Our starting design is a 69-residue minibinder, and its target is an NAD(P)-binding domain-containing protein from Dothideomycetes.

Here is the target: MSAPTQQPTIAFIGATGGATIPALASALLANHHCTALARNPSKLRDLLIDGRKVPAALVDSHLTIVGGSASSAAAMRALLAAPHAGPKALVSFIVSGIGSLPKMQLNPLKPVTLQDPHVCETAVNTATEALRGLLAEGYRAPGAADGRPAMVVISTTGVSRIARDVPVACMPGYHWLLAVPHVDKRAMEDRVVAATKGADATLRGFVAVRPSLLIDGEGKGLASVKVGWEGAEKGADGAPGPAIGYAITREDVGAWIWEEAVLKNDKWANKCVSLTY

And here is the binder: MEEFYKFVDNFPGLTPERRAQIRSEGEEMFEQLKKELGPDADKPENLRLMDRILIIAALMMIIMFMNIN

Modelled complex:
């Protein structure tokens, strides 16, 4: 056996989602230890083995699945610990692709809403509160300069306060139809940004990944993905602004998260990154 | 509900899980619409109207799924 390498451990929230599971599968296939929060652990295991063709032995040896809700403090604490990486070790990265399923309602102004319109914000709050407790107990992320993890969240185009990030033709639909999820995604972004600031920061940095409308199917490859970014506040030096487009596959979003947001985190730290074709 | 099911079952690119969810949500909304209309719910023009409302709601759910990871 060669000398052990220090590989970061990655926690996943919303791991069964089509934009998230490709990143989890890639991390496992690259022999990273991972944790994942799932309400149904056996469903996640089956999706990885049968759907993503991750060897069962690799899932069993490198993945810890924590059963529970993103609102559970105990589940979040278990998710964020990385005991294989050492005593009182934290995961190095947190990837959240959590979202709520839509539902119909009898309201002519809002016939479709979300089952949990605050789930994205709740996941960040629960994670950062668990991190505060773990950090106070001496838990630290190995290899991180200040011992705090970085967090990657899947947001959406349409939430920018700085620039137009959707095609002009889509603006009425984005404002009306997607208002409910956009409120939650903006709140999520605000919470993750706040968690990186000040003496009480629980995260060393964030990446907010903002895909355009998500479609299923084979990815086109990352060379086909247009990438733009802005800072969390106006005036970020060198920001090219958002990339504008209509759609992107969940597969390519997940690939971008792994290849860029995680593996090249320093390049994208503290950026709100738009992804589209 | 005949046209609604036809719309949902034939819409390209939906996974079986999403078709099942849209069908289930449509069935619940149909029952709620029937309660609002009372005895008039079985009139043919009202059944057609409910079908159209459900199809619009289904399309909006499909678009909402495009914003969900």
């Amino acid at each position: 056996m060669s000398a052990p390498t220090q590989q970061p451990t990655i926690a996943f929230i919303g791991a069964t989602g089509g934009a998230t599971i490709p990143a989890l599968a890639s991390a496992l296939l690259a022999n990273h230890h991972c944790t994942a929060l799932a309400r149904n652990p056996s469903k996640l295991r089956d999706l990885l083995i049968d759907g993503r063709k991750v060897p069962a032995a690799l899932v069993d040896s490198h993945l810890t699945i924590v059963g529970g809700s993103a609102s559970s403090a105990a589940a979040m604490r278990a998710l964020l610990a990385a005991p294989h990486a050492g005593p009182k070790a934290l995961v190095s990265f947190i990837v959240s692709g959590i979202g709520s399923l839509p539902k119909m309602q009898l309201n002519p102004l809002k016939p479709v809403t979300l089952q949990d319109p605050h789930v994205c914000e709740t996941a960040v709050n629960t994670a950062t509160e668990a991190l505060r407790g773990l950090l106070a107990e001496g838990y630290r992320a190995p290899g991180a300069a200040d011992g705090r993890p970085a967090m990657v969240v899947i947001s959406t185009t349409g939430v920018s306060r700085i620039a137009r990030d959707v095609p002009v033709a889509c603006m009425p639909g984005y404002h009306w139809l997607l208002a409910v999820p956009h409120v939650d995604k903006r709140a999520m972004e605000d919470r993750v940004v706040a968690a990186t600031k000040g003496a009480d920061a629980t995260l060393r940095g964030f990446v907010a990944v903002r895909p355009s409308l998500l479609i299923d199917g084979e990815g086109k490859g990352l060379a086909s993905v247009k990438v733009g970014w802005e800072g969390a506040e106006k005036g970020a030096d060198g920001a090219p602004g958002p990339a504008i487009g209509y759609a992107i596959t969940r597969e390519d979003v997940g690939a971008w998260i792994w290849e860029e947001a995680v593996l090249k985190n320093d390049k994208w730290a503290n950026k709100c990154v738009s992804l589209t074709y | 509900m005949e046209e609604f099911y036809k719309f949902v079952d034939n819409f390209p690119g939906l996974t079986p899980e999403r078709r099942a969810q849209i069908r289930s949500e449509g069935e619940e909304m149909f029952e709620q619409l029937k309660k609002e209309l009372g005895p008039d719910a079985d009139k043919p023009e009202n059944l057609r109207l409910m079908d159209r409302i459900l199809i619009i709601a289904a399309l909006m759910m499909i678009i909402m799924f495009m914003n969900i990871n």

The binder sits on its second and third helices. Helix 2 runs along target residues Leu101 to Leu106, while its Glu17 and Arg18 form salt bridges with target Lys43 and Asp216. Helix 3 lays methionines on a hydrophobic surface around target Pro102, Val112 and Leu177, and the terminal Asn69 reaches the target's glycine-rich loop. Every structure and outcome we discuss is computed rather than measured, so real binding may differ.

## Design 1: positions 26, 61 and 69

The mutant combining Gly26 to Trp, Met61 to Leu and Asn69 to Ser should bind less avidly than the starting design. Trp26, like the glycine, only grazes target Met104. Leu61 loses methionine's contact with target Val112, and Ser69 drops hydrogen bonds to target Ile98 and Arg250. Either change could be responsible. The start remains our best so far, the incumbent.

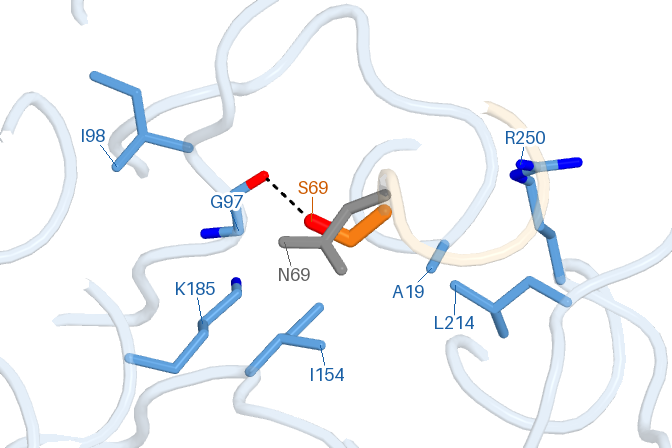
Asn69 to Ser, old side chain gray and new orange, with target residues including Gly97, Ile98 and Arg250 in blue. The close-ups each come from a single predicted structure, whose polar contacts are dashed; the discussion ignores those that don't recur across predictions.

## Design 2: positions 60, 64 and 67

Together, Met60 to Gln, Met64 to Tyr and Asn67 to His give an improved predicted affinity. Tyr64 keeps methionine's contacts, adds target Thr113 and Leu178, and hydrogen-bonds to the backbone of target Val112 and Leu177. A ring tipped with a hydroxyl plausibly suits this greasy site with accessible backbone. Gln60 trades some packing for a hydrogen bond, and His67 reaches target Pro181 and Lys185. We carry all three forward, sharing the credit.

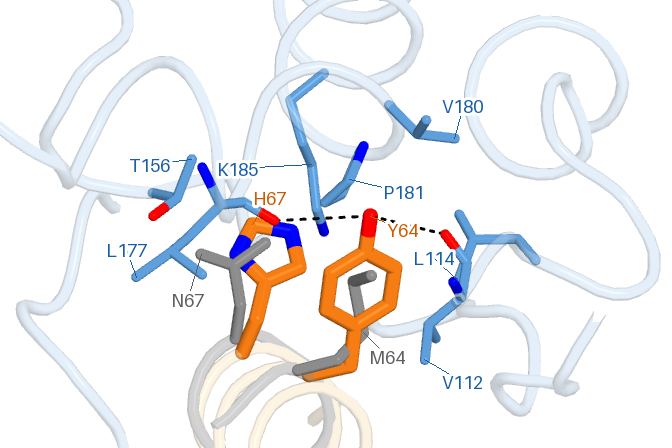
Met64 to Tyr and Asn67 to His, near target Val112, Thr156, Leu177 and Pro181.

## Design 3: positions 25 and 60

With Glu25 to Trp and Gln60 to Tyr, modelled engagement is greatly reduced. Trp25 gives up glutamate's contact with target Lys103 and its hydrogen bond to the target's Met104 backbone. Tyr60 reaches target Trp176 but loses the bond to target Leu177. Extra bulk seems poor compensation, and we keep neither.

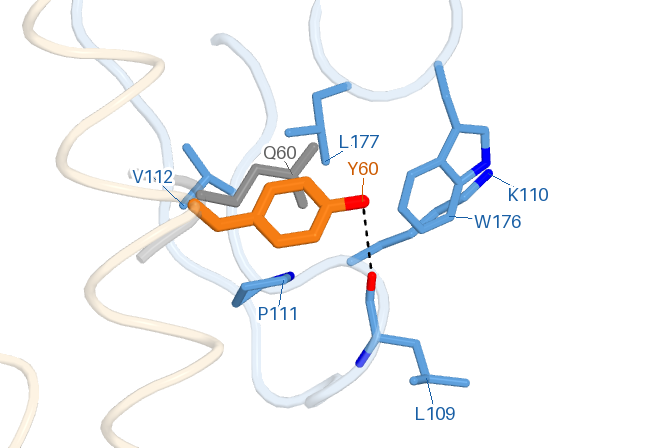
Gln60 to Tyr, beside target Pro111, Trp176 and Leu177.

## Design 4: position 21

When Gln21 to Tyr enters the incumbent, predicted binding improves. The glutamine was only brushing target Leu101. Tyrosine lies against target Leu101 and Pro102, hydrogen-bonding to that proline's backbone and to target Gln115. Here we can credit one mutation, probably because it combines a broad ring with a polar tip. Tyr21 stays.

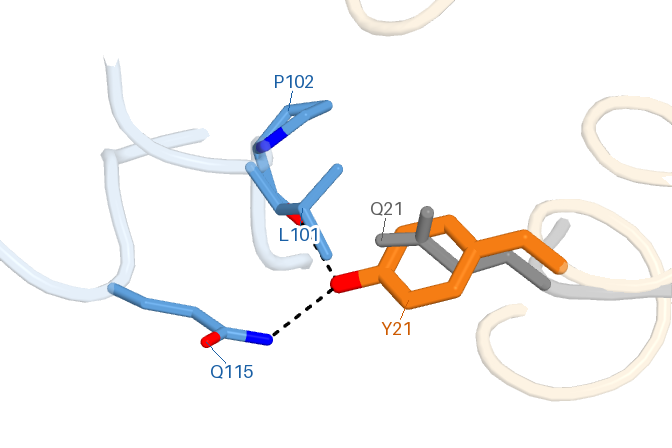
Gln21 to Tyr, with target Leu101, Pro102 and Gln115.

## Design 5: positions 28 and 67

Introducing Glu28 to Tyr and His67 to Asn leaves expected affinity about the same. Position 28 loses its salt bridge to target Lys103. Asn67 packs less widely than histidine but still hydrogen-bonds to target Thr156. This hints that His67 was not essential to the earlier gain. The incumbent stands.

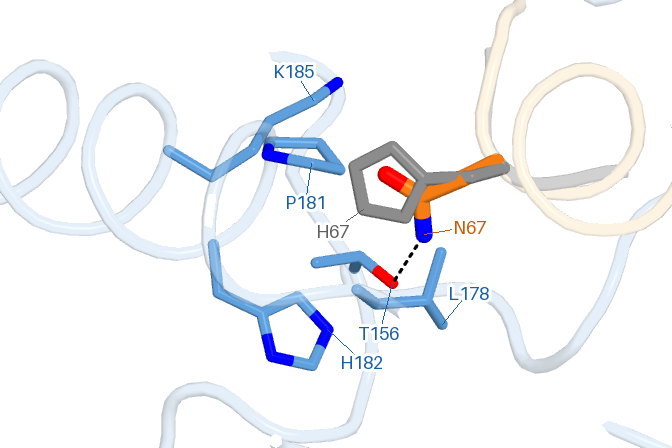
His67 to Asn, near target Thr156, Leu178 and Pro181.

## Design 6: positions 36 and 57

The mutant carrying Glu36 to Lys and Ala57 to Arg should bind more avidly than the incumbent. Lys36 rests on target Leu106, which glutamate scarcely reached. Where alanine met only target Met104, Arg57 adds target Pro111 and hydrogen-bonds to the backbone of target Gln105 and Leu106. Both long side chains may help through their reach, since neither forms a salt bridge with the target. Both go forward.

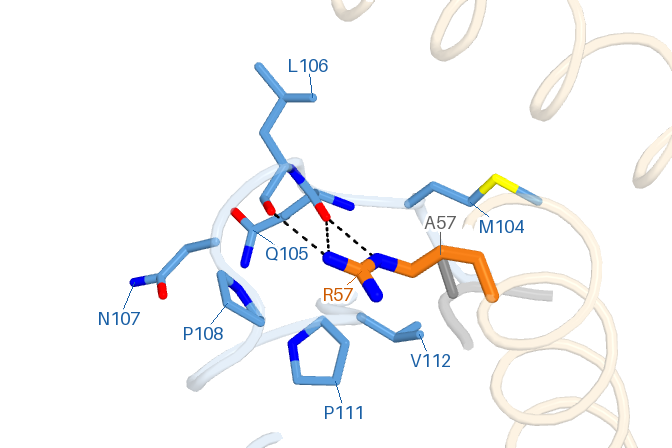
Ala57 to Arg, alongside target Met104, Gln105, Leu106 and Pro111.

## Design 7: position 57

Arg57 to Tyr gives a predicted affinity that is essentially conserved. Tyrosine retains the packing on target Met104 and Pro111 and the bond to target Gln105, losing the one to target Leu106. Positive charge therefore seems unnecessary here. We keep arginine.

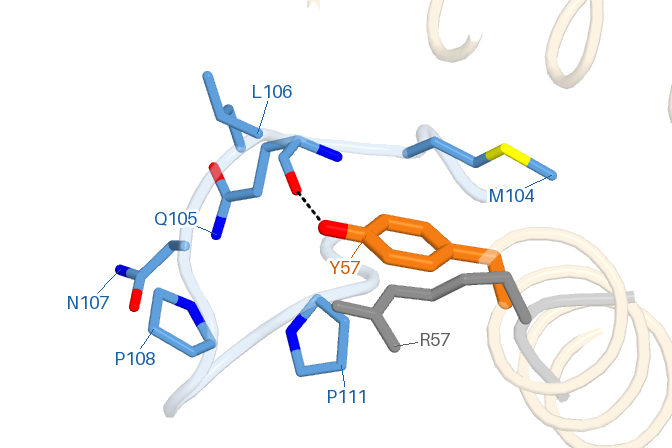
Arg57 to Tyr, with target Met104, Gln105 and Pro111.

## Design 8: positions 32 and 60

With Gln32 to Leu and Gln60 to Leu, computed engagement is comparable to the incumbent's. Leu32 meets target Leu106 as glutamine did. Leu60 keeps target Pro111 and Leu177 and adds target Val112. Apparently neither position needs its amide, but both glutamines remain.

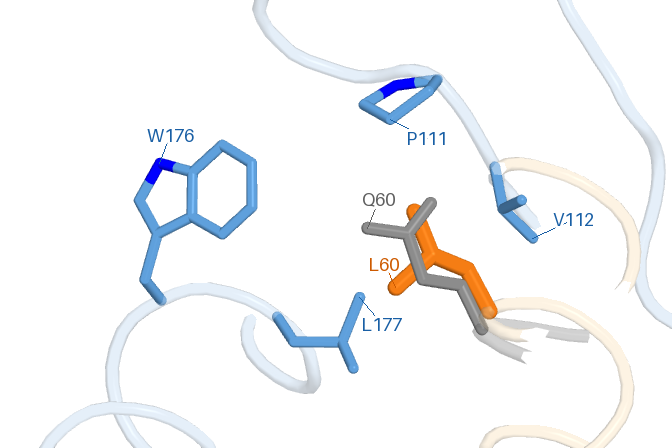
Gln60 to Leu, near target Pro111, Val112 and Leu177.

## Design 9: positions 18, 25 and 28

When we introduce Arg18 to Ile, Glu25 to Asp and Glu28 to Asp, predicted binding is severely weakened. In the incumbent, Arg18 pairs with target Asp216, and both glutamates pair with target Lys103. The mutant cannot be placed reliably, so we have no new contacts to read. Removing one charge and shortening the others may undo those salt bridges. We discard all three.

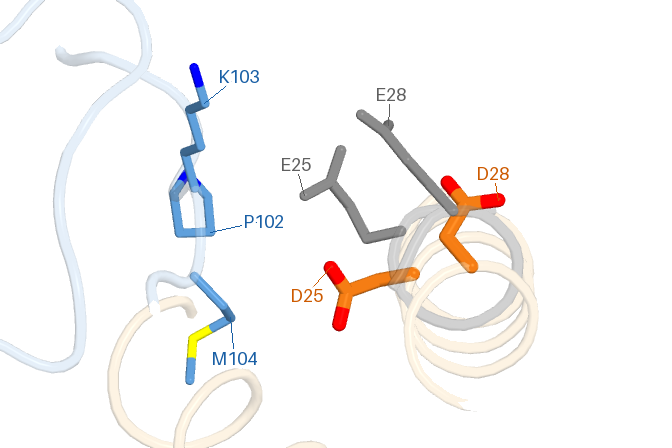
Glu25 to Asp and Glu28 to Asp, with target Pro102, Lys103 and Met104.

## Design 10: position 61

Introducing Met61 to Trp sharply decreases expected affinity. Methionine nestles among target Pro102, Lys103, Met104 and Val112, whereas tryptophan keeps only target Pro102 and Met104. The binder's Arg57 and Gln60 also lose target Pro111. A rigid double ring probably fits badly where a flexible chain can thread through. Met61 stays.

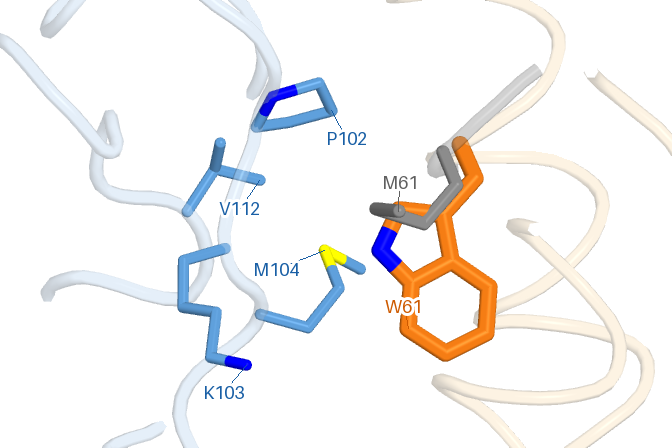
Met61 to Trp, among target Pro102, Lys103, Met104 and Val112.

## Design 11: positions 18, 21 and 64

The mutant with Arg18 to Ser, Tyr21 to Leu and Tyr64 to Gln should bind far less avidly. Ser18 loses the salt bridge to target Asp216. Leu21 retains only target Leu101, and Gln64 loses tyrosine's hydrogen bonds and its packing on target Thr113, Leu177 and Leu178. We cannot apportion the damage, and none goes forward.

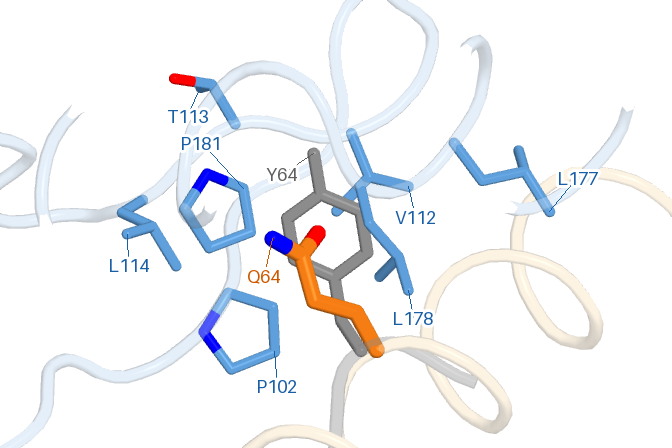
Tyr64 to Gln, near target Val112, Thr113, Leu177 and Leu178.

## Design 12: positions 29 and 69

Met29 to Phe with Asn69 to Pro gives roughly the same predicted affinity. Phe29 adds target Gln105 to methionine's contacts. Pro69 sheds several of asparagine's hydrogen bonds, but its backbone bonds to target Gly18, Ala19 and Arg250. The main chain may do much of the work here. We retain the incumbent.

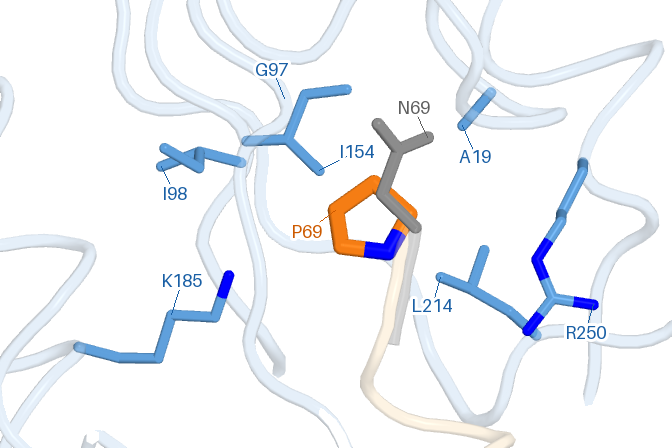
Asn69 to Pro, with target Ala19, Gly97, Ile154 and Arg250.

## Design 13: positions 60 and 64

With Gln60 to Met and Tyr64 to Leu, modelled engagement is reduced. Met60 adds packing on target Val112 and Trp176. Leu64, however, loses target Thr113 and Leu114 and has no hydroxyl for the backbone of target Val112 and Leu177. The missing tyrosine is the likelier cause, though it is not isolated. Neither mutation is kept.

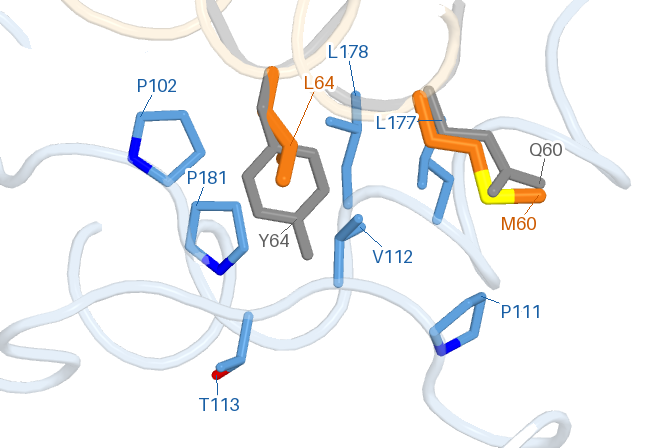
Tyr64 to Leu and Gln60 to Met, beside target Pro111, Val112, Leu177 and Pro181.

## Design 14: positions 66 and 68

When Met66 to Tyr and Ile68 to Lys enter the incumbent, predicted binding is essentially unchanged. Tyr66 still rests on target Leu213, while position 68 shifts from target Pro102 to target Ser100 and Leu101. Their backbone hydrogen bonds to target Leu214 and Arg250 survive, which may explain the tolerance. The incumbent holds.

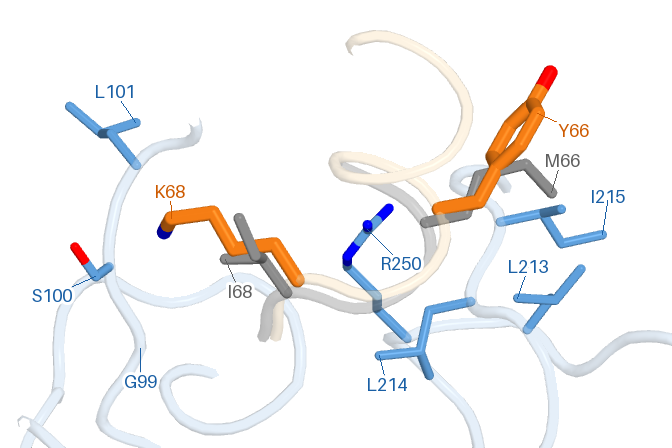
Ile68 to Lys and Met66 to Tyr, near target Ser100, Leu101, Leu213 and Arg250.

## Design 15: positions 18, 63 and 66

Introducing Arg18 to Lys, Ile63 to Thr and Met66 to Phe decreases computed affinity. Lys18 preserves the salt bridge to target Asp216, and Phe66 adds target Ile215 to methionine's contacts. Smaller, polar Thr63 hardly reaches target Leu177 and Leu178, where isoleucine packed. That makes it our main suspect, without clearing the others. We keep none.

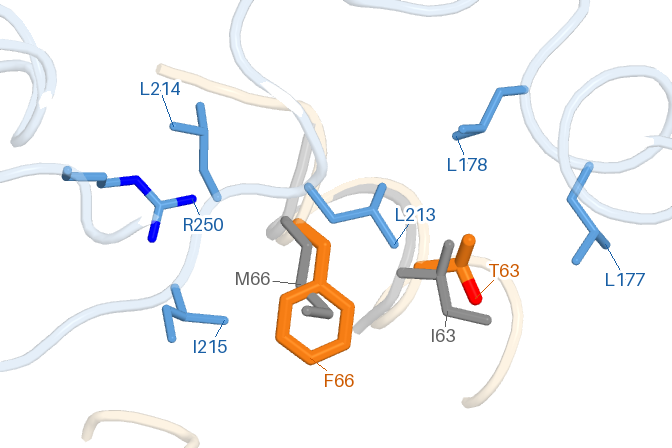
Met66 to Phe and Ile63 to Thr, with target Leu177, Leu178, Leu213 and Ile215.

## What this target wants

The overall best is design 6, carrying Tyr21, Lys36, Arg57, Gln60, Tyr64 and His67. It is predicted to bind far better than the start, with a confidently modelled interface.

Here is its sequence: MEEFYKFVDNFPGLTPERRAYIRSEGEEMFEQLKKKLGPDADKPENLRLMDRILIIRALQMIIYFMHIN

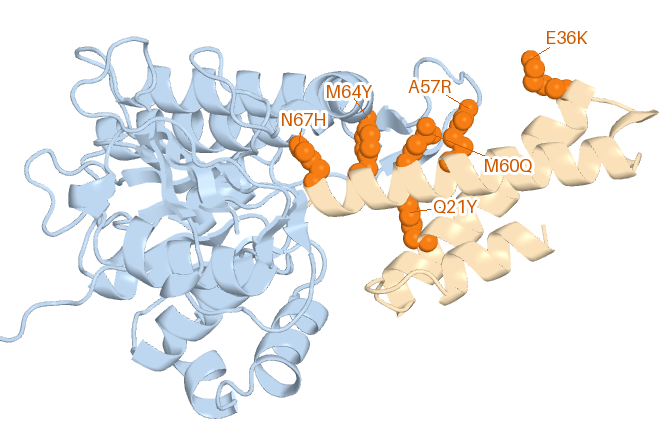
The whole final complex, target pale blue and binder pale orange, with side chains that differ from the start as orange spheres.

So what do the predictions favor? They favor side chains that pack on hydrophobic surface while hydrogen-bonding to target backbone: tyrosine at binder position 21, probably tyrosine at 64, and arginine or tyrosine at 57. Alongside these, they favor flexible methionine at 61 and, less certainly, hydrophobic isoleucine at 63, a positive charge at 18 facing target Asp216, and glutamate at 25 facing target Lys103.

Binder positions 28, 29, 32, 60 and 66 through 69 each tolerate some change, at least in the pairs tried. The clearest thing to avoid is tryptophan at 61. The combined mutations also warn against breaking helix 2's salt bridges together, crowding aromatics into 25 and 60, or trading the tyrosines at 21 and 64 for smaller side chains.